Mutants of a nanobody designed against a bacterial lipoyl-binding domain

The binder covered a surface of a bacterial lipoyl-binding domain-containing protein built from β-strands and their adjoining loops. The strands presented a hydrophobic patch of tryptophan, isoleucine, methionine and proline, and several acidic side chains lay around it.

The target sequence was: MSVKVKSEVVGSVWKCECETGQTVGEGDVLFIIESMKMEIPVEATHAGTVSEVLVKEGESIAEGQLLAVVDPA

The starting binder, a 123-residue nanobody, was: QVQLQESGGGLVQPGGSLRLSCAASGFTVSRSRMNWVRQAPGEGREWVSSIVGTSGTTYYADSVKGRFTIARDNVKNTLYLLMDSLKSDDTAVYYCARMRGGLIGDISGVGSWGQGTQVTVSS

Predicted structure:
């Protein structure tokens, strides 16, 4: 079952810390979102392989927007 | 198993320097939100510094900016805090922590903590 990685806030992608095909562990930082002059890391909830990255650094994002998909190990 | 072990604390005179180390296992330091947090006698825990993700973006509490440097060695999977210009106010137990969720500097969330290393700055 794939895991959807979503932003919980409106903002922009400050840093993209993952790429398609990358193996990640639970707790790994996948993105840093800038929202209202605050920086909010988004971490993986499960170990697995990043199957999709749907956003780029600098991109504006909406609350609930899908950022990446992780296929669990 | 996530494990964190701090070392490098000690007794130092004001104006002195120390380097703290945190050996980590069970996760990758360079892909994590890593933190130094300190607790002075009789006080709550105070966030000191963070280094986040593969980009290595660093963050510091105002009380330590310009004096402390957070760093890491990705080959050794080890976090460091280089402390310069130490003051008596810096006396505390220093903890290494991996945090997840919340704002940078927010230490109330879910995390893994080391046992701490004592730093004492005495005149």
């Amino acid at each position: 079952m794939s895991v959807k990685v979503k932003s919980e806030v409106v903002g922009s992608v400050w840093k993209c810390e993952c790429e398609t095909g990358q193996t990640v562990g639970e707790g790994d930082v996948l993105f840093i979102i800038e929202s209202m002059k605050m920086e909010i890391p988004v971490e993986a909830t499960h170990a697995g392989t990043v199957s999709e990255v749907l956003v780029k650094e600098g991109e504006s994002i909406a609350e609930g927007q899908l950022l990446a998909v992780v296929d669990p190990a | 198993q996530v494990q964190l072990q701090e070392s490098g604390g000690g007794l130092v005179q004001p104006g002195g320097s120390l380097r703290l180390s945190c050996a980590a296992s069970g996760f990758t330091v360079s892909r994590s939100r890593m933190n130094w947090v300190r607790q002075a006698p009789g006080e709550g825990r105070e966030w000191v510094s963070s280094i986040v993700g593969t980009s290595g973006t660093t963050y510091y509490a105002d009380s330590v900016k310009g004096r402390f440097t957070i760093a890491r060695d990705n080959v050794k999977n080890t976090l460091y805090l280089l402390m310069d210009s130490l003051k008596s106010d810096d006396t505390a137990v220093y903890y290494c922590a991996r945090m997840r969720g919340g704002l940078i500097g927010d230490i109330s969330g879910v995390g893994s903590w080391g046992q701490g290393t004592q730093v004492t700055v005495s005149s």

All structures and changes in binding described here were computed predictions, and none was measured. Residues are numbered sequentially along each chain rather than by an antibody scheme. Every mutation was made in the binder, on the current lead, meaning the best design up to that point.

The binder was first modified by L103P in CDR3, and its predicted affinity rose. Leucine had rested against target M38 and I40. Proline kept the M38 contact, and the neighbouring binder I104 gained a backbone-to-backbone hydrogen bond with target E39. Proline restricts the backbone, so it may have held the loop in a shape suited to pairing with this strand. Although binder S55 lost contact with target K15 and binder Y59 lost its hydrogen bond to E39, the mutant became the current lead.

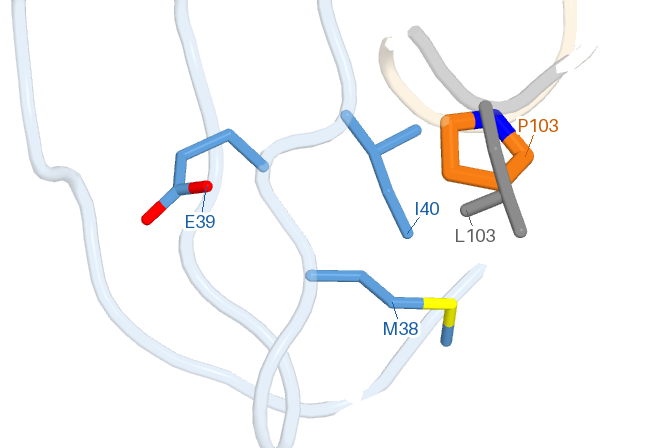
L103P is shown with the old side chain in gray, the new one in orange, and target M38, E39 and I40 in blue. These views use one predicted model apiece and draw its polar contacts as dashes; a bond that most other predictions lack is treated as absent in the text.

The G53L mutant, in CDR2, was predicted to bind far worse and was dropped. Glycine had only grazed target E17 and V29, and with leucine the complex could not be modelled reliably. The site may have lacked room for a side chain, or the loop may have needed glycine's backbone freedom.

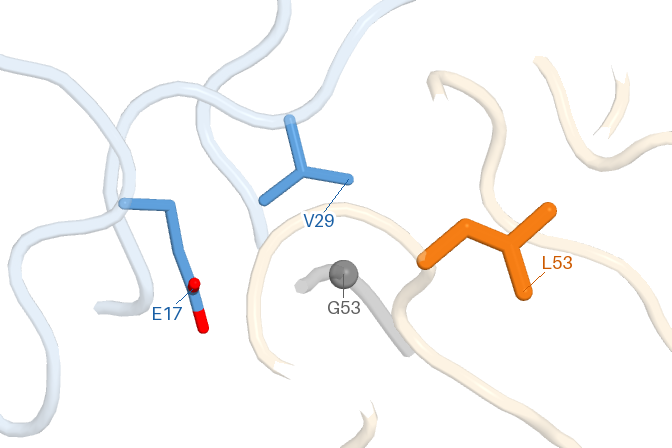
G53L is shown with target E17 and V29.

When Y59R was tried in CDR2, modelled binding improved. Tyrosine had lain against target E39, whereas arginine formed a salt bridge with it, and binder S55 regained its contact with target K15. Pairing opposite charges probably outweighed the contact lost between binder V52 and target I32. The current lead now carried L103P+Y59R.

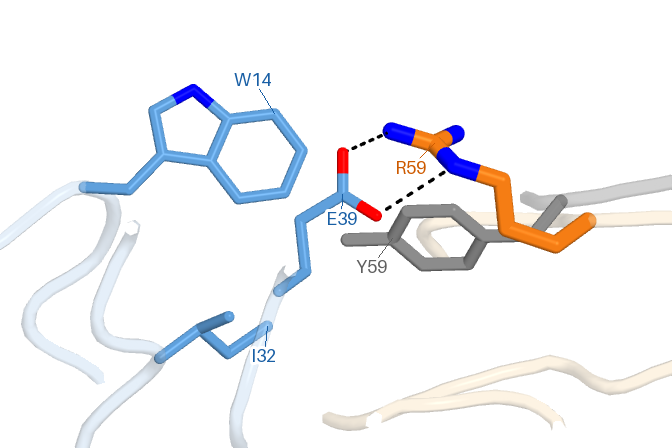
Y59R is shown with target W14, I32 and E39.

Relative to the current lead, R31K+G102V was expected to bind far worse. In CDR1, R31 had made a salt bridge with target D28 and a hydrogen bond to the backbone of target T23. Lysine lost both, though it still touched D28 and kept the backbone pairing with target V29. In CDR3, G102 had lightly brushed target I40 and P41, and valine brushed only P41. The loss of arginine's longer, branched head was a plausible cause, but this mutant could not separate the two mutations.

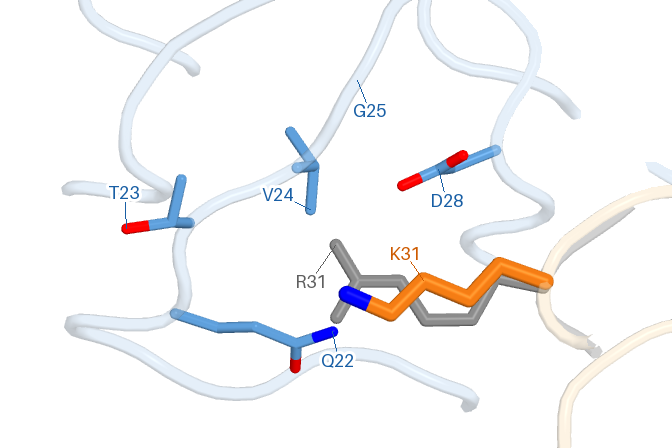
R31K is shown with target Q22, T23, V24, G25 and D28.

R100K+G102V, both in CDR3, gave a weaker predicted binder. Lysine preserved arginine's salt bridge with target E26 and its contact with target E43, while valine again made only marginal contact with target P41. Binder T54 even gained a hydrogen bond to target E17, and binder R98 a salt bridge with E26. The contacts did not explain the decline, though G102V was common to this mutant and the previous one.

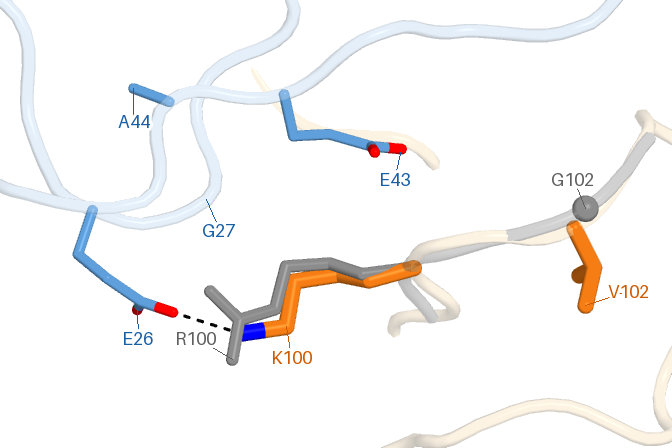
R100K+G102V is shown with target E26, G27, E43 and A44.

With R33K in CDR1, computed affinity fell. Arginine had lain against target P41 and formed a salt bridge with target E43, and lysine kept only the P41 contact. Binder V52 also lost contact with P41, and binder R100 with E43. These losses may together have outweighed new hydrogen bonds from binder T54 to target E17 and from the binder G101 backbone to E43.

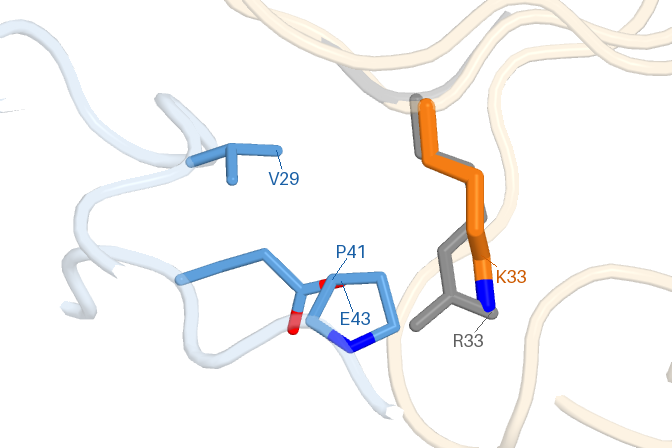
R33K is shown with target V29, P41 and E43.

The I104Y mutant, in CDR3, was predicted to bind far worse and was discarded. Isoleucine had sat against target E39 and P41 while its backbone paired with that of E39. Tyrosine yielded no dependable bound structure, perhaps because its larger ring could not fit while the two backbones stayed close.

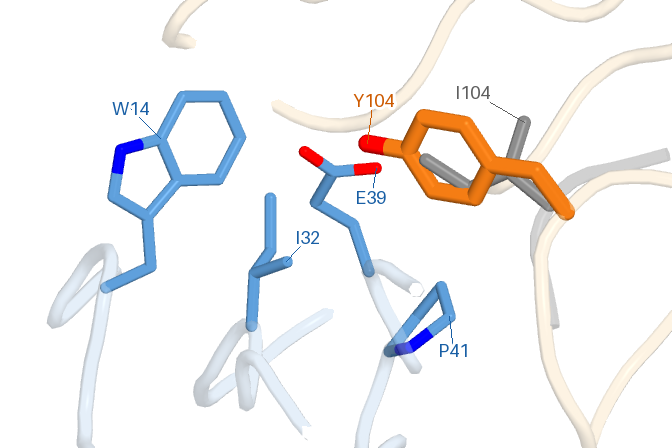
I104Y is shown with target W14, I32, E39 and P41.

G102A was tried, and modelled binding dropped. Glycine had skimmed target I40 and P41, alanine skimmed only P41, and binder V52 lost its own contact with P41. That a single methyl group mattered at so marginal a contact suggested that glycine served the conformation of CDR3, in keeping with both mutants containing G102V.

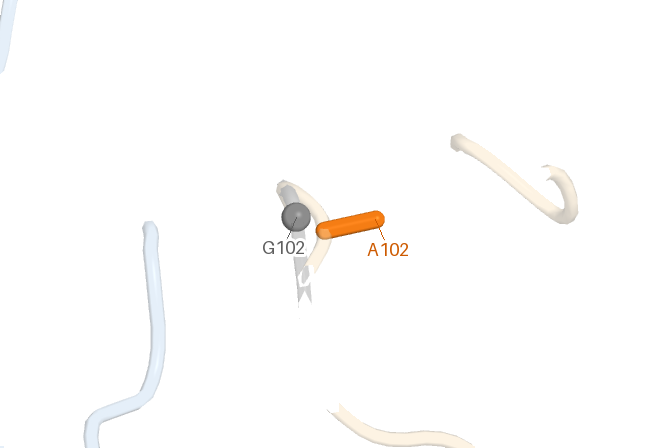
G102A is shown with no target residue near enough to be drawn.

Compared with the current lead, P103N was expected to bind far worse. In the model of that lead, proline touched both target M38 and I40, whereas asparagine reached only M38. Binder V52 and S55 lost contact with target P41 and K15, respectively, although binder T54 gained a hydrogen bond to target E17 and binder R100 met target G27. A polar, more flexible residue probably suited this hydrophobic spot poorly.

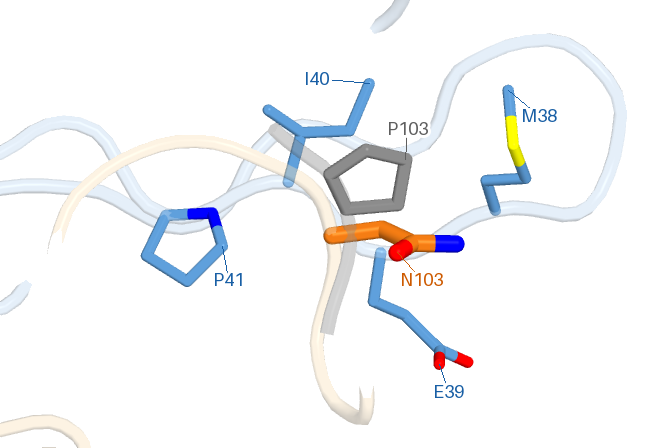
P103N is shown with target M38, E39, I40 and P41.

S55R, in CDR2, made a poorer binder in the model. Serine had touched target K15 and hydrogen-bonded to target E17 through both backbone and side chain. Arginine merely lay against E17, gaining instead a hydrogen bond to the target C16 backbone and a salt bridge with target E57. It also brought its positive charge close to K15, and this repulsion, with the lost E17 bonds, probably cost more than the new contacts returned.

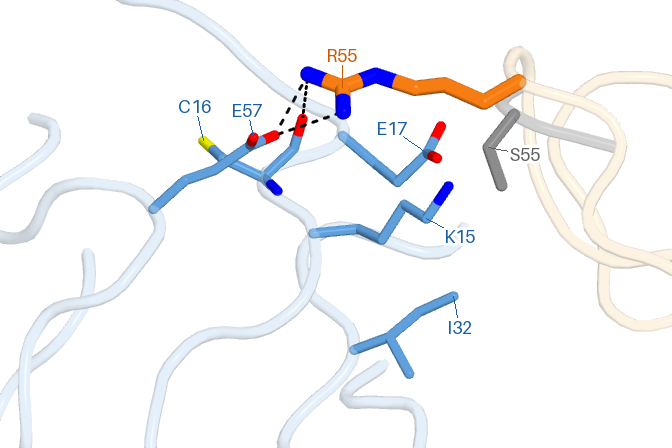
S55R is shown with target K15, C16, E17, I32 and E57.

When the binder was modified by T57F in CDR2, its predicted affinity held about steady. Threonine had contacted target W14, and phenylalanine extended this to target I32 and E39. However, binder V52 lost contact with target V29 and P41, and binder P103 with target I40. Gains and losses appeared to cancel, and the current lead was unchanged.

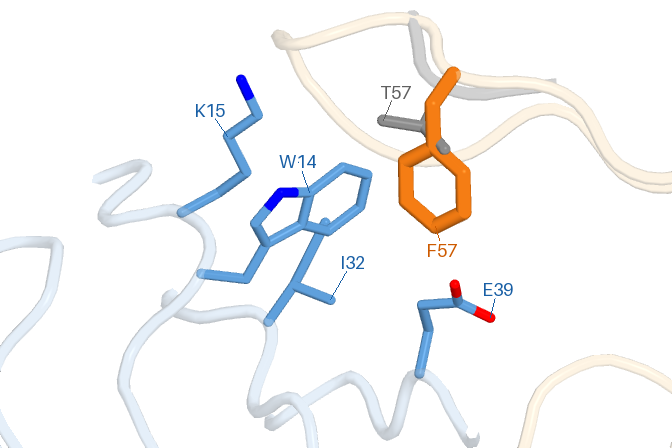
T57F is shown with target W14, K15, I32 and E39.

The P103S mutant was computed to bind worse and was not kept. Like asparagine, serine retained the contact with target M38 and lost that with I40. Leucine had reached both and still ranked below proline, so the preference here probably reflected backbone restraint as well as nonpolar contact.

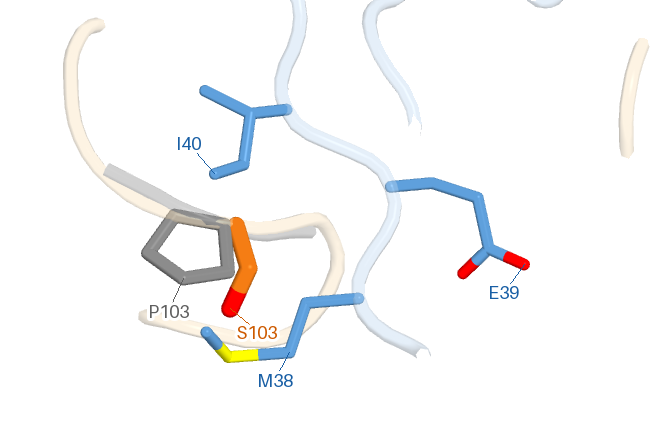
P103S is shown with target M38, E39 and I40.

When G53R was tried, modelled binding dropped sharply. Glycine had sat at the edge of contact with target E17 and V29, and arginine produced no trustworthy placement of the binder despite the nearby negative charge. The similar result with leucine pointed to a constraint of space or backbone geometry.

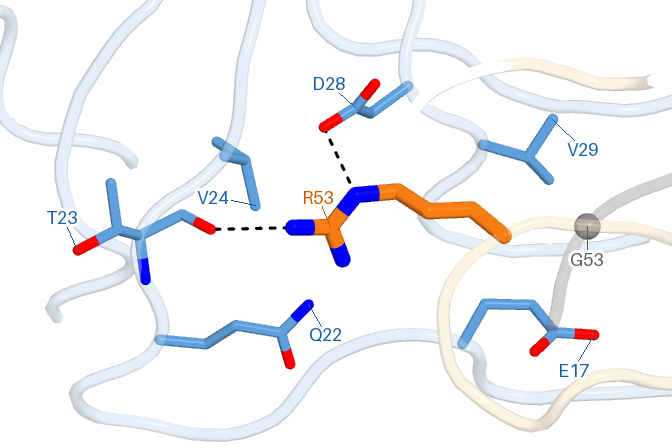
G53R is shown with target E17, Q22, T23, V24, D28 and V29.

Relative to the current lead, R100K alone was expected to bind about equally well, and it was not adopted. Lysine kept the salt bridge with target E26 and the contact with target E43, while binder R98 gained a salt bridge with E26 and binder G101 a backbone hydrogen bond to E43. Either positive side chain appeared to serve, which implicated G102V in the earlier decline of R100K+G102V. The larger decline of R31K+G102V in turn suggested a separate cost for R31K.

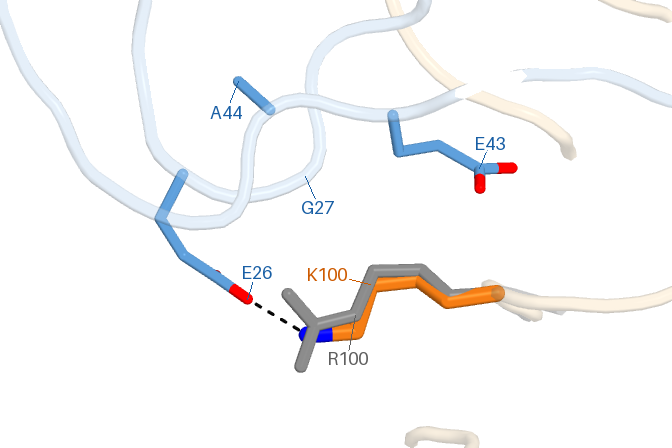
R100K is shown with target E26, G27, E43 and A44.

T57S gave a weaker predicted binder. Threonine had rested on target W14, whereas serine made only glancing contact with W14 and target I32. Serine lacks threonine's methyl group, so this position probably needed some nonpolar bulk against the tryptophan ring.

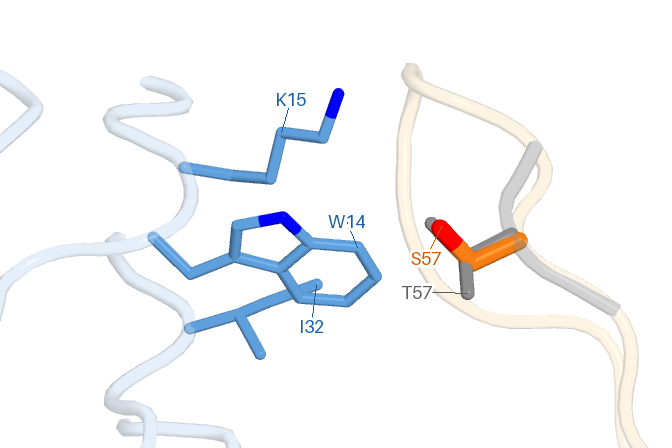
T57S is shown with target W14, K15 and I32.

With R98Y in CDR3, computed affinity fell. Tyrosine preserved arginine's hydrogen bond to the backbone of target E26, and binder V52, T54 and R100 gained contacts with target I32, E17 and G27, respectively. These contacts did not account for the result, although removing a positive charge beside an acidic loop may have contributed.

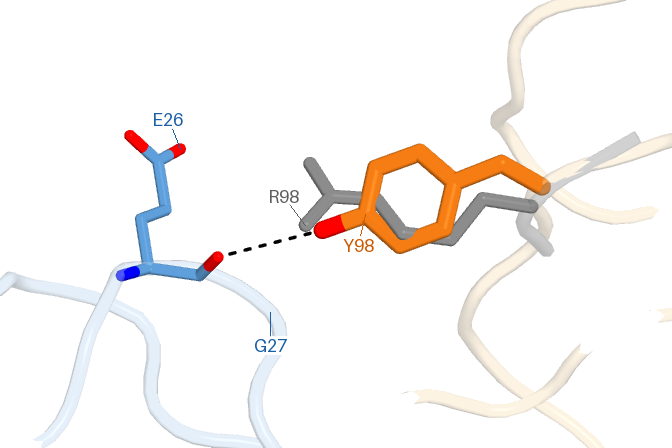
R98Y is shown with target E26 and G27.

The V52F mutant, in CDR2, was predicted to bind far worse and was set aside. Valine had fitted against target V29 and P41, and no reliable complex emerged with phenylalanine. Both residues are hydrophobic, so the ring was probably too large for the space.

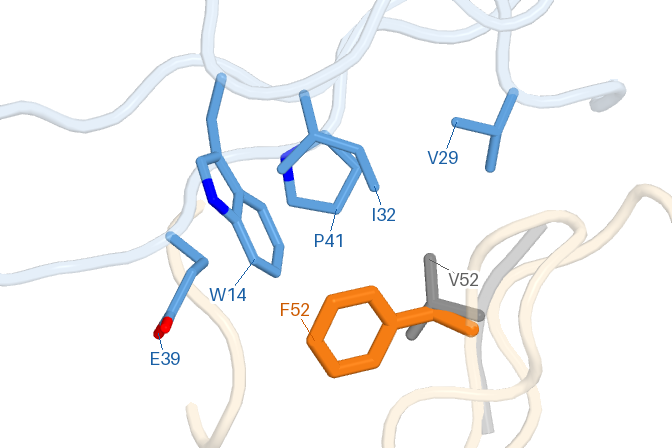
V52F is shown with target W14, V29, I32, E39 and P41.

R33N+T57F was tried, and modelled binding rose greatly. Asparagine gave up arginine's salt bridge with target E43 and only grazed target V29 and P41, while phenylalanine kept the contact with target W14 and added target E39. Binder T54 gained a hydrogen bond to target E17, binder R100 a contact with target G27, and binder G101 a backbone hydrogen bond to E43. Binder V52 lost contact with V29 and P41.

Because T57F alone had been neutral, the gain appeared to require R33N, but whether it also required F57 was not tested. R33K had lost the same salt bridge and fared worse, so that bond alone did not decide the outcome. A shorter, uncharged residue may have let the surrounding loops settle more favourably, though the contacts did not establish this. Both mutations were carried forward.

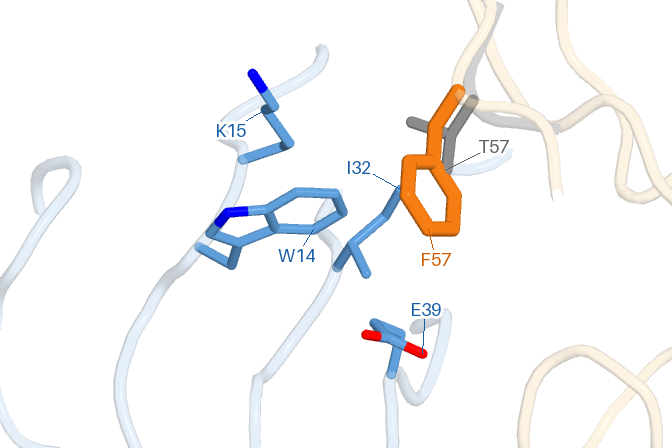
T57F is shown with target W14, K15, I32 and E39.

The best design overall was R33N+T57F+Y59R+L103P, which had a confidently modelled interface and was predicted to bind far better than the starting nanobody.

Its sequence was: QVQLQESGGGLVQPGGSLRLSCAASGFTVSRSNMNWVRQAPGEGREWVSSIVGTSGFTRYADSVKGRFTIARDNVKNTLYLLMDSLKSDDTAVYYCARMRGGPIGDISGVGSWGQGTQVTVSS

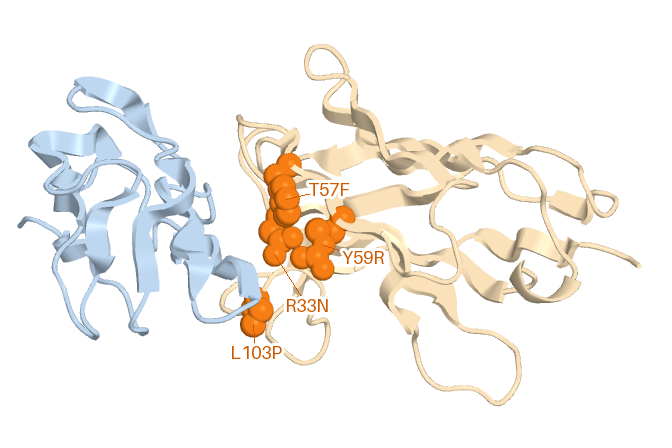
The whole final complex is shown with the target in pale blue, the binder in pale orange, and the side chains that differ from the start as orange spheres.

Taken together, the predictions favoured a binder that met the target's acidic residues with well-placed positive charges: arginine at 31 for target D28, arginine at 59 for target E39, and arginine at 98 with arginine or lysine at 100 for the target E26 loop. Binder T54 and S55 supplied hydrogen bonds to target E17, and the backbones of binder R31, G101 and I104 bonded to target V29, E43 and E39, respectively. Over the hydrophobic patch, the models preferred proline at 103 against target M38 and I40, isoleucine at 104 against target P41, and threonine or phenylalanine at 57 against target W14, with phenylalanine plus asparagine at 33 ranking highest.

The predictions disfavoured replacing binder glycines 53 and 102, placing aromatic rings at 52, 98 or 104, putting small polar residues at 103, and using serine at 57 or lysine at 33. Acidic as the surface was, they also argued against added positive charge at binder position 55, beside target K15.